User: The target is the TRAP-T-associated universal stress protein TeaD from Burkholderiales.

Target sequence: MYHRILVPIDGSPTSLRGLDEAIRLAGLMGSVLRLIHVVDELKYVTGFESLSSPDLLPLMEEAGEQILQQGRERAERAGIRTETLLFTSLAGRLCDLVAEQANAWNADLIVIGTHGRRGVGRVLLGSGAEQILRLAPVPVLLVRAPSGEEEAGVQARVDITTT

Starting nanobody, numbered sequentially along the chain: QLQLVESGGGLVQAGGSLRLSCTASGFTSLMGWFRQGPGKEREFVASIDVSSGKTYYADSVKGRFTISRDNAKNTLYLQMNSLKSEDTAVYYCATNRFFTKGVAPPDVYAYWGKGTRVTVSS

Predicted complex (target, then binder):
Amino acid sequence: MYHRILVPIDGSPTSLRGLDEAIRLAGLMGSVLRLIHVVDELKYVTGFESLSSPDLLPLMEEAGEQILQQGRERAERAGIRTETLLFTSLAGRLCDLVAEQANAWNADLIVIGTHGRRGVGRVLLGSGAEQILRLAPVPVLLVRAPSGEEEAGVQARVDITTT
Amino acid sequence: QLQLVESGGGLVQAGGSLRLSCTASGFTSLMGWFRQGPGKEREFVASIDVSSGKTYYADSVKGRFTISRDNAKNTLYLQMNSLKSEDTAVYYCATNRFFTKGVAPPDVYAYWGKGTRVTVSS
């Protein structure tokens, strides 16, 4: 059903949970993954680090390559064919890149991790994930992750200690 | 709605020259030329990073073709010299709003022109 799965990652635990779900789906369907990461040049251009501004972009690109390599290794350990692409952008938004790459690569599914918190009135979807959903030309699977590792561990600890 | 319009194709004798143009209607970051001969897959010809000006060429065209850009006109050029019969193809302009290093395959480019035909006769 889904043959070409596009997975934006940023190295966060939230994005890795999205990647893990994409890996699981790819194993069931024989899919290929394309992992993408964008380095935002504007962050370092608007900095006031007079000492090393030209040096920051190569470091950010190296960090992005490491994020992608780690994601690739994770998928390949599960036997999943995986491609990685590092993009740089001066002013572009992740949601634009995701939509463009879904079209260009003929993705049939986008998988993203999103920060989800249970609770009345809390924001369940980050602004980046919301914009990806709005612009996506194909189905989007949103993979909710709890804030950090604390949700399961905190529940267990609280139940034990408050008695 | 980024649109790309190619022009400058035509019939030319082997050894001749031709200049292709591609005008973009909006912001571009990575721009490239691809070509597709009859019954063949689309192949990379040349690309340019709009911000840095760095250029890349397929081995088959190095030294004969020159990619360039006029930022004021938002126009990409391909100067094709010493044309050979194997250069006969439909030439496509392509772009992406995001840059990636090196030569990118066609499935990285989000926007494509309709193409302009180049025929090199003996």
């Amino acid at each position: 059903m889904y043959h070409r799965i596009l997975v934006p990652i940023d190295g966060s635990p939230t994005s890795l949970r999205g990647l893990d779900e994409a890996i699981r789906l790819a194993g069931l369907m024989g899919s290929v993954l394309r992992l993408i990461h964008v380095v935002d040049e504007l962050k370092y251009v608007t900095g006031f680090e007079s000492l090393s501004s030209p040096d920051l972009l190569p470091l950010m690109e190296e960090a992005g390559e490491q994020i992608l390599q780690q994601g690739r290794e994770r998928a390949e350990r599960a036997g999943i064919r995986t491609e990685t692409l590092l993009f740089t952008s001066l002013a572009g938004r992740l949601c634009d890149l995701v939509a463009e790459q879904a079209n260009a690569w003929n993705a049939d599914l986008i998988v993203i991790g999103t920060h989800g918190r249970r609770g009345v009135g809390r924001v369940l979807l980050g602004s980046g994930a919301e914009q990806i959903l709005r612009l996506a030309p194909v189905p989007v699977l949103l993979v909710r992750a709890p804030s950090g590792e604390e949700e399961a561990g905190v529940q267990a600890r609280v139940d034990i200690t408050t008695t | 709605q980024l649109q790309l319009v190619e022009s400058g194709g035509g019939l030319v004798q082997a050894g001749g020259s031709l200049r292709l143009s591609c005008t973009a209607s909006g912001f571009t970051s990575l721009m490239g030329w691809f070509r597709q001969g009859p019954g063949k897959e689309r192949e990379f010809v040349a690309s340019i990073d709009v911000s840095s000006g760095k250029t890349y060429y397929a081995d088959s065209v190095k030294g004969r073709f020159t990619i360039s850009r006029d930022n004021a006109k938002n126009t990409l050029y391909l100067q094709m010299n010493s044309l050979k019969s194997e250069d006969t193809a439909v030439y496509y302009c392509a772009t992406n709003r995001f840059f990636t290093k090196g030569v990118a395959p066609p499935d990285v480019y989000a926007y494509w022109g309709k193409g302009t035909r180049v025929t090199v006769s003996s």

Reply: All structures here, and all verdicts on whether a mutation strengthens, weakens or preserves binding, are computed rather than measured.

User: How would you describe the impact on binding of valine in place of the nanobody's Pro105?

Reply: Positive, according to the prediction. The proline has no stable contact with the target, and the valine only grazes target Arg34, so the contacts do little to explain the gain. This variant becomes the working design.

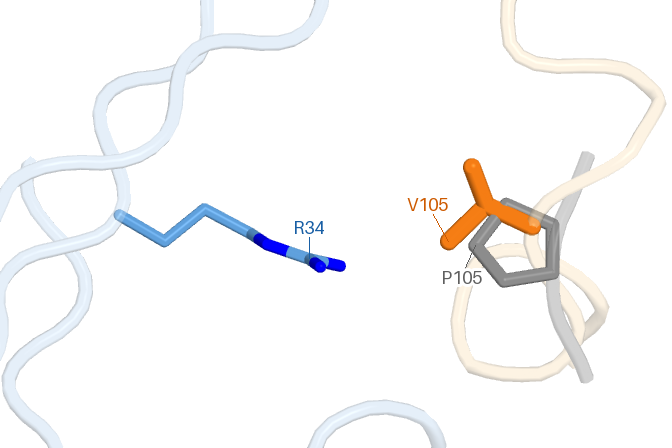
Valine in place of Pro105 near target Arg34, with the old side chain gray, the new one orange and the target blue. Only one of the repeated predictions is pictured each time, with dashes for its possible hydrogen bonds; the discussion ignores those that don't recur across predictions.

User: Take proline in place of Phe98, serine in place of Ala110 and leucine in place of Tyr111. Which word fits this variant's binding: stronger or weaker?

Reply: Weaker, by a large predicted margin. In the working design, Phe98 rests against target Phe87, Ser89, Gly92, Arg93, Asp96 and Leu97. Ala110 and Tyr111 both lie against target Glu100, and the tyrosine hydrogen-bonds to it. The variant cannot be placed reliably on the target, and no single mutation can take the blame.

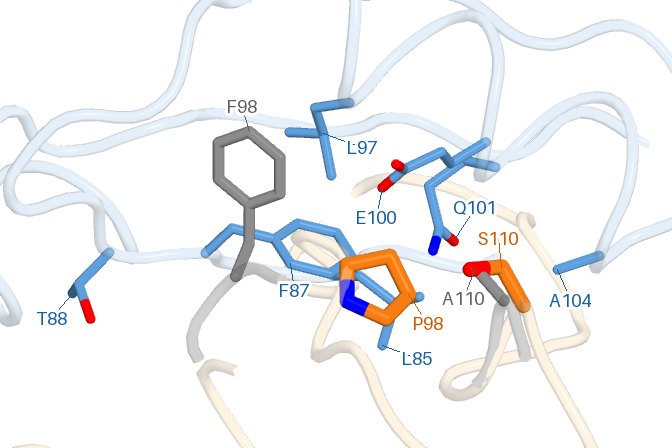
Proline in place of Phe98 and serine in place of Ala110, overlaid on the earlier pose near target Phe87, Leu97 and Glu100.

User: Is the variant with arginine in place of Lys54 predicted to bind less well than the working design?

Reply: No, comparable binding is expected. Both side chains are positively charged, and neither keeps in contact with the target. Lys54 stays.

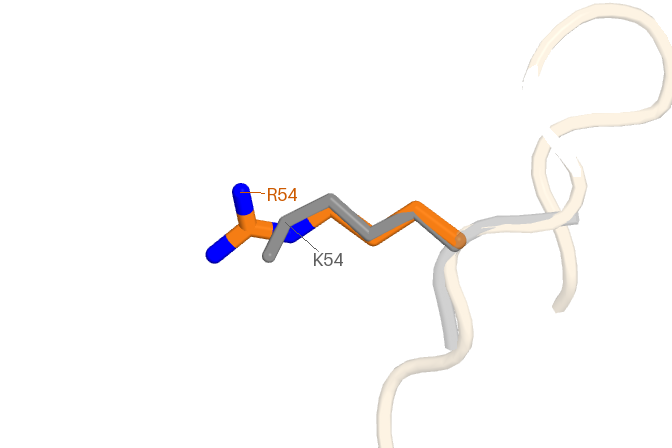
Arginine in place of Lys54, with no target residue close enough to draw.

User: Would threonine in place of Ser51 make the binder better?

Reply: Probably not; predicted binding looks unchanged. Threonine keeps the hydroxyl and adds a methyl group, but like serine it finds no lasting partner on the target. Ser51 is retained.

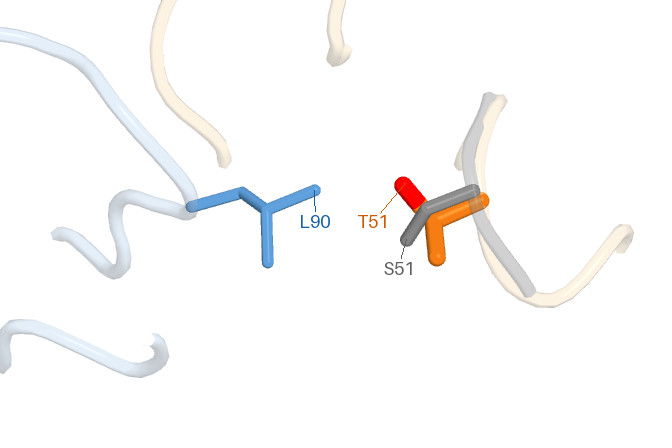
Threonine in place of Ser51, shown with target Leu90.

User: Would the variant with tryptophan in place of Asp107 bind more weakly than the working design, or more strongly?

Reply: Far more weakly, the prediction says. Asp107 forms a salt bridge with Arg34 on a target strand and leans against Trp105 on a target helix. With tryptophan, no dependable binding arrangement emerges. Losing the negative charge, adding a bulky ring, or both could be responsible.

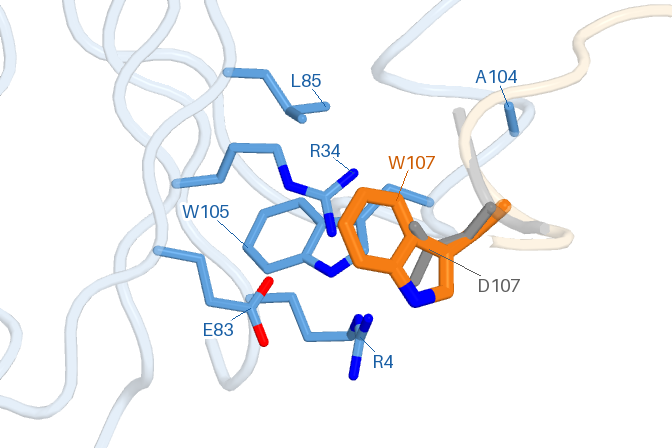
Tryptophan in place of Asp107, near target Arg4, Arg34 and Trp105.

User: Is binding preserved, improved or reduced with valine in place of the nanobody's Phe98?

Reply: Predicted binding is sharply reduced. The phenylalanine spans a patch running from target strand residues Phe87 and Ser89, through loop residues Gly92 and Arg93, to helix residues Asp96 and Leu97. The valine variant has no convincing fit. Since valine is also hydrophobic, this lone mutation suggests that the patch needs the ring's reach and flat shape.

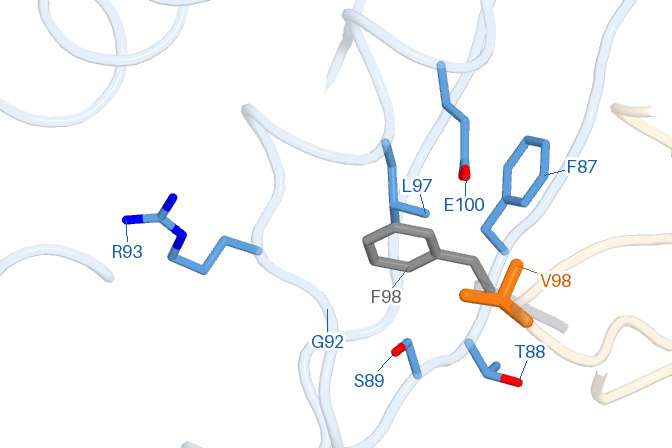
Valine in place of Phe98, among target Phe87, Ser89, Gly92, Arg93 and Leu97.

User: How would you describe the impact of histidine in place of the nanobody's Phe99?

Reply: Negative, going by the computed binding. Both residues make the same backbone-to-backbone hydrogen bond with Thr88 on a target strand, so the contacts leave the loss unexplained. Phe99 stays.

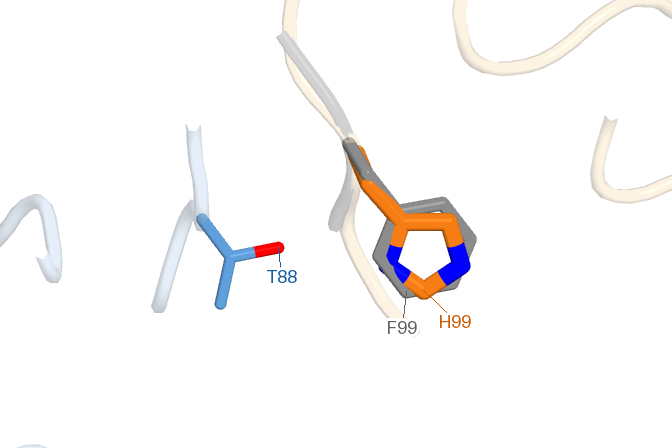
Histidine in place of Phe99, beside target Thr88.

User: Pick a word for binding with phenylalanine in place of the nanobody's Tyr109: stronger or weaker?

Reply: Neither; it is predicted to be about equal. Either ring just brushes Ala104 on a target helix, so the tyrosine's hydroxyl appears to contribute little. The working design keeps Tyr109.

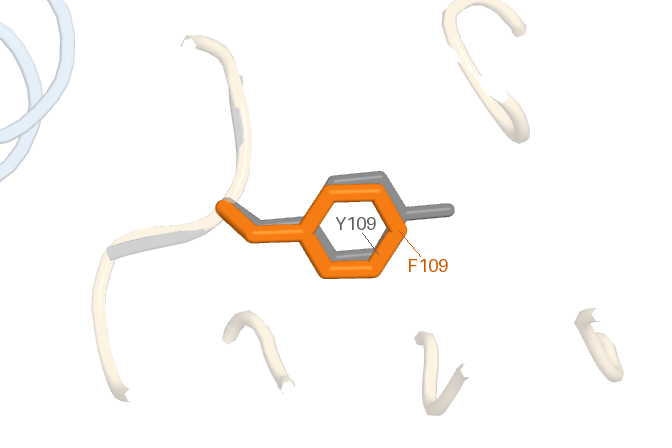
Phenylalanine in place of Tyr109, with no target residue near enough to draw.

User: Would poorer binding be expected with tyrosine in place of the working design's Asp107?

Reply: Yes, much weaker binding is predicted. The aspartate pairs with target Arg34 and sits against target Trp105, whereas the variant's position on the target is uncertain. Tyrosine, like tryptophan, is large and uncharged, which suggests that a compact acid suits this spot. Neither variant separates size from charge.

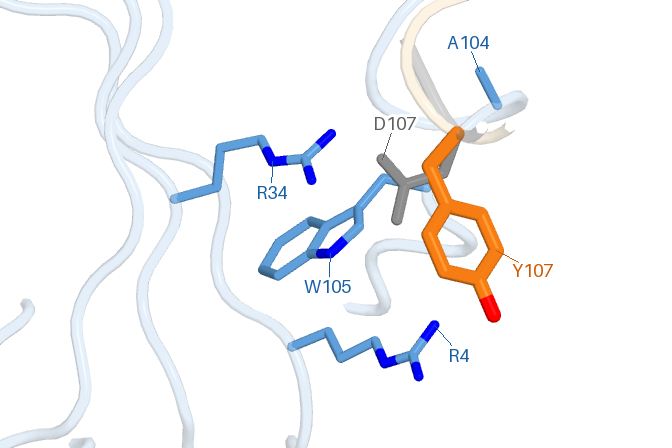
Tyrosine in place of Asp107, near target Arg4, Arg34, Ala104 and Trp105.

User: Would threonine in place of Arg97 improve the nanobody?

Reply: Probably not; modelled binding is about the same. Arg97 makes salt bridges with Asp96 and Glu100 on a target helix. Threonine instead nestles against that glutamate and hydrogen-bonds to it, partly through backbone atoms. These contacts may offset the lost charge pairing. Arg97 is kept.

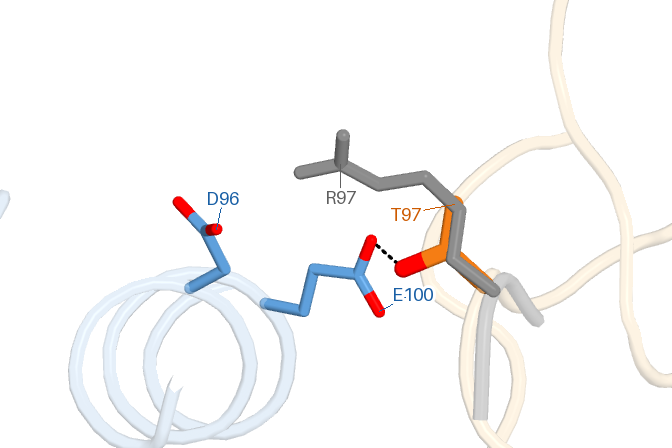
Threonine in place of Arg97, beside target Asp96 and Glu100.

User: With threonine in place of Phe99, arginine in place of Lys101 and tryptophan in place of Val108, would the variant bind more weakly or more strongly?

Reply: Much more weakly, by prediction. In the working design, Phe99 bonds to the backbone of target Thr88, and Lys101 forms a salt bridge with target Glu61. Val108 touches target Leu85 and makes a backbone hydrogen bond to target Gln101. The variant yields no trustworthy complex. Tryptophan might crowd the valine's site, but its effect cannot be separated from the other two.

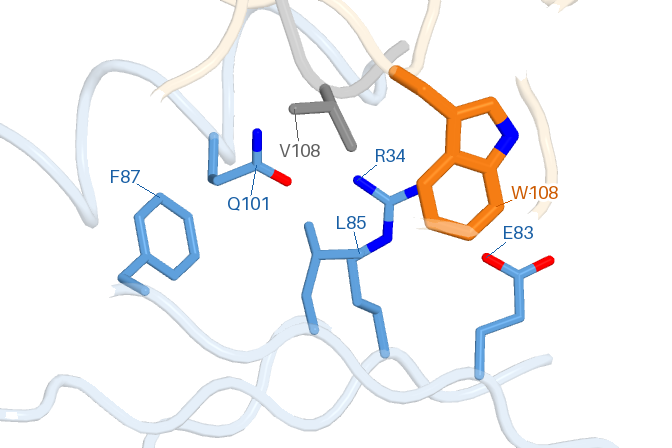
Tryptophan in place of Val108, near target Leu85, Phe87 and Gln101.

User: Is the nanobody's binding preserved, improved or reduced with proline in place of Arg97, isoleucine in place of Thr100 and alanine in place of Gly102?

Reply: It is expected to be greatly reduced. Arg97 pairs with target Asp96 and Glu100, while Thr100 hydrogen-bonds to the backbone of target Leu86 and lies against target Phe87. Gly102 has no consistent contact. How the variant would sit is unresolved. Proline restricts the backbone, isoleucine lacks a hydroxyl and alanine is less flexible than glycine, so any of them could contribute.

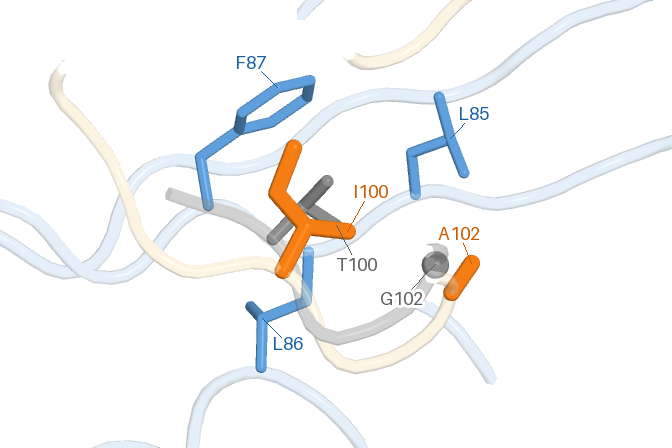
Isoleucine in place of Thr100 and alanine in place of Gly102, with target Leu85, Leu86 and Phe87.

User: How would you describe the impact on the nanobody of leucine in place of Asn96, alanine in place of Pro106 and proline in place of Ala110?

Reply: Positive for predicted binding. Asn96 only skims target Phe87, Glu100 and Gln101, whereas leucine settles against the Phe87 ring. Pro110 keeps the alanine's contact with target Glu100 and also reaches target Ala104. Position 106 has no stable contact either way. Added nonpolar packing is a plausible reason, though no mutation is tested alone. All three join the working design.

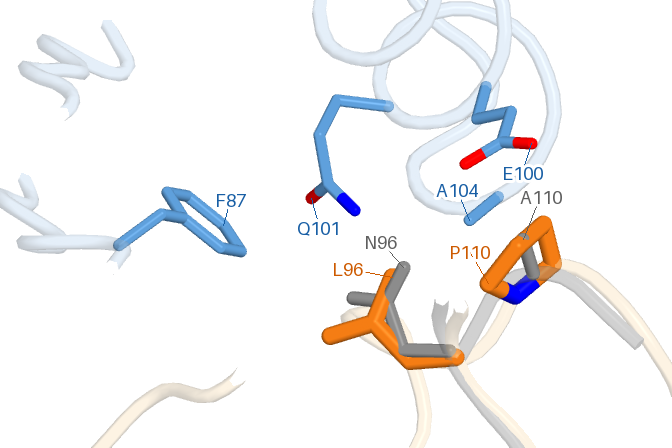
Proline in place of Ala110 and leucine in place of Asn96, with target Phe87, Glu100, Gln101 and Ala104.

User: Which word fits the variant with tyrosine in place of Phe99, alanine in place of Thr100 and arginine in place of Tyr109: stronger or weaker?

Reply: Weaker, with a steep drop in computed binding. Phe99 and Thr100 hydrogen-bond to the target backbone at Thr88 and Leu86, respectively. Thr100 also meets target Phe87, and Tyr109 lightly touches target Ala104. No reliable placement is found for the variant. Alanine may loosen the hold on the strand, but the other mutations could matter too. None is kept.

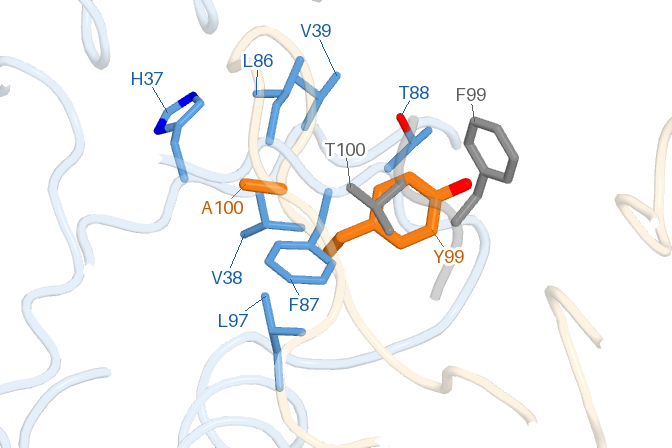
Tyrosine in place of Phe99 and alanine in place of Thr100, overlaid on the earlier pose near target Leu86, Phe87 and Thr88.

User: Would the variant with arginine in place of Ser29 be expected to bind less well than the working design?

Reply: No; better binding is predicted. The serine has no lasting target contact, while the longer, positively charged arginine forms a salt bridge with Glu41 on a target helix. That new pairing probably accounts for the gain, and Arg29 is carried forward.

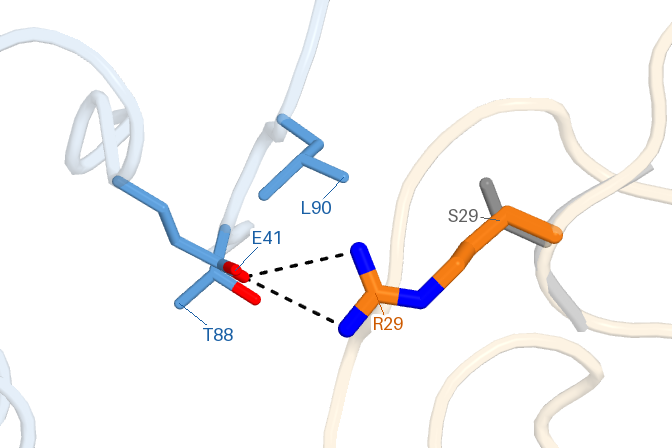
Arginine in place of Ser29, with target Glu41, Thr88 and Leu90.

User: Which design comes out best overall?

Reply: The one carrying Arg29, Leu96, Val105, Ala106 and Pro110. It is predicted to bind far better than the starting nanobody, and its interface is modelled with confidence.

Its sequence: QLQLVESGGGLVQAGGSLRLSCTASGFTRLMGWFRQGPGKEREFVASIDVSSGKTYYADSVKGRFTISRDNAKNTLYLQMNSLKSEDTAVYYCATLRFFTKGVAVADVYPYWGKGTRVTVSS

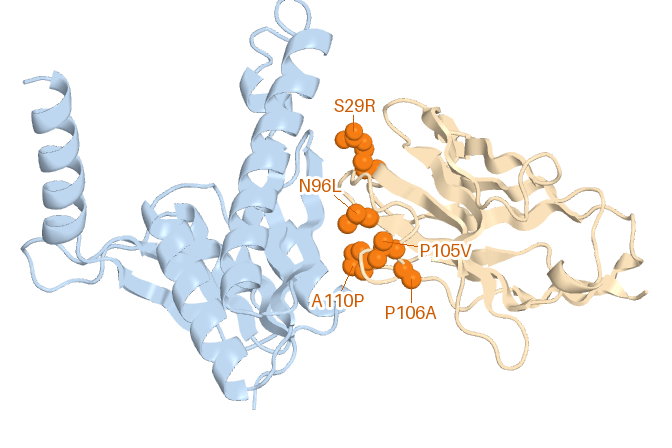
The whole final complex, with the target pale blue, the nanobody pale orange and the side chains that differ from the start as orange spheres.

User: What does this target want from a binder?

Reply: The predictions favor a nanobody loop that follows the target strand from Leu85 to Ser89 and covers the neighboring helix. On the binder, that means a large aromatic ring at 98, phenylalanine over histidine at 99, a hydrogen-bonding threonine at 100 and a compact acid at 107 facing target Arg34. They also favor a long, positive side chain at 29 to reach target Glu41 and, for unclear reasons, valine at 105.

Nonpolar packing from binder Leu96, Val108 and Pro110, and the hydrogen bond from Tyr111, complete the modelled interface, though these residues and Thr100 are only varied in combinations. Binder positions 51, 54 and 109 tolerate conservative swaps, and 97 accepts arginine or threonine against target Glu100. The predictions argue most clearly against shrinking Phe98 or putting a bulky, neutral ring in place of Asp107.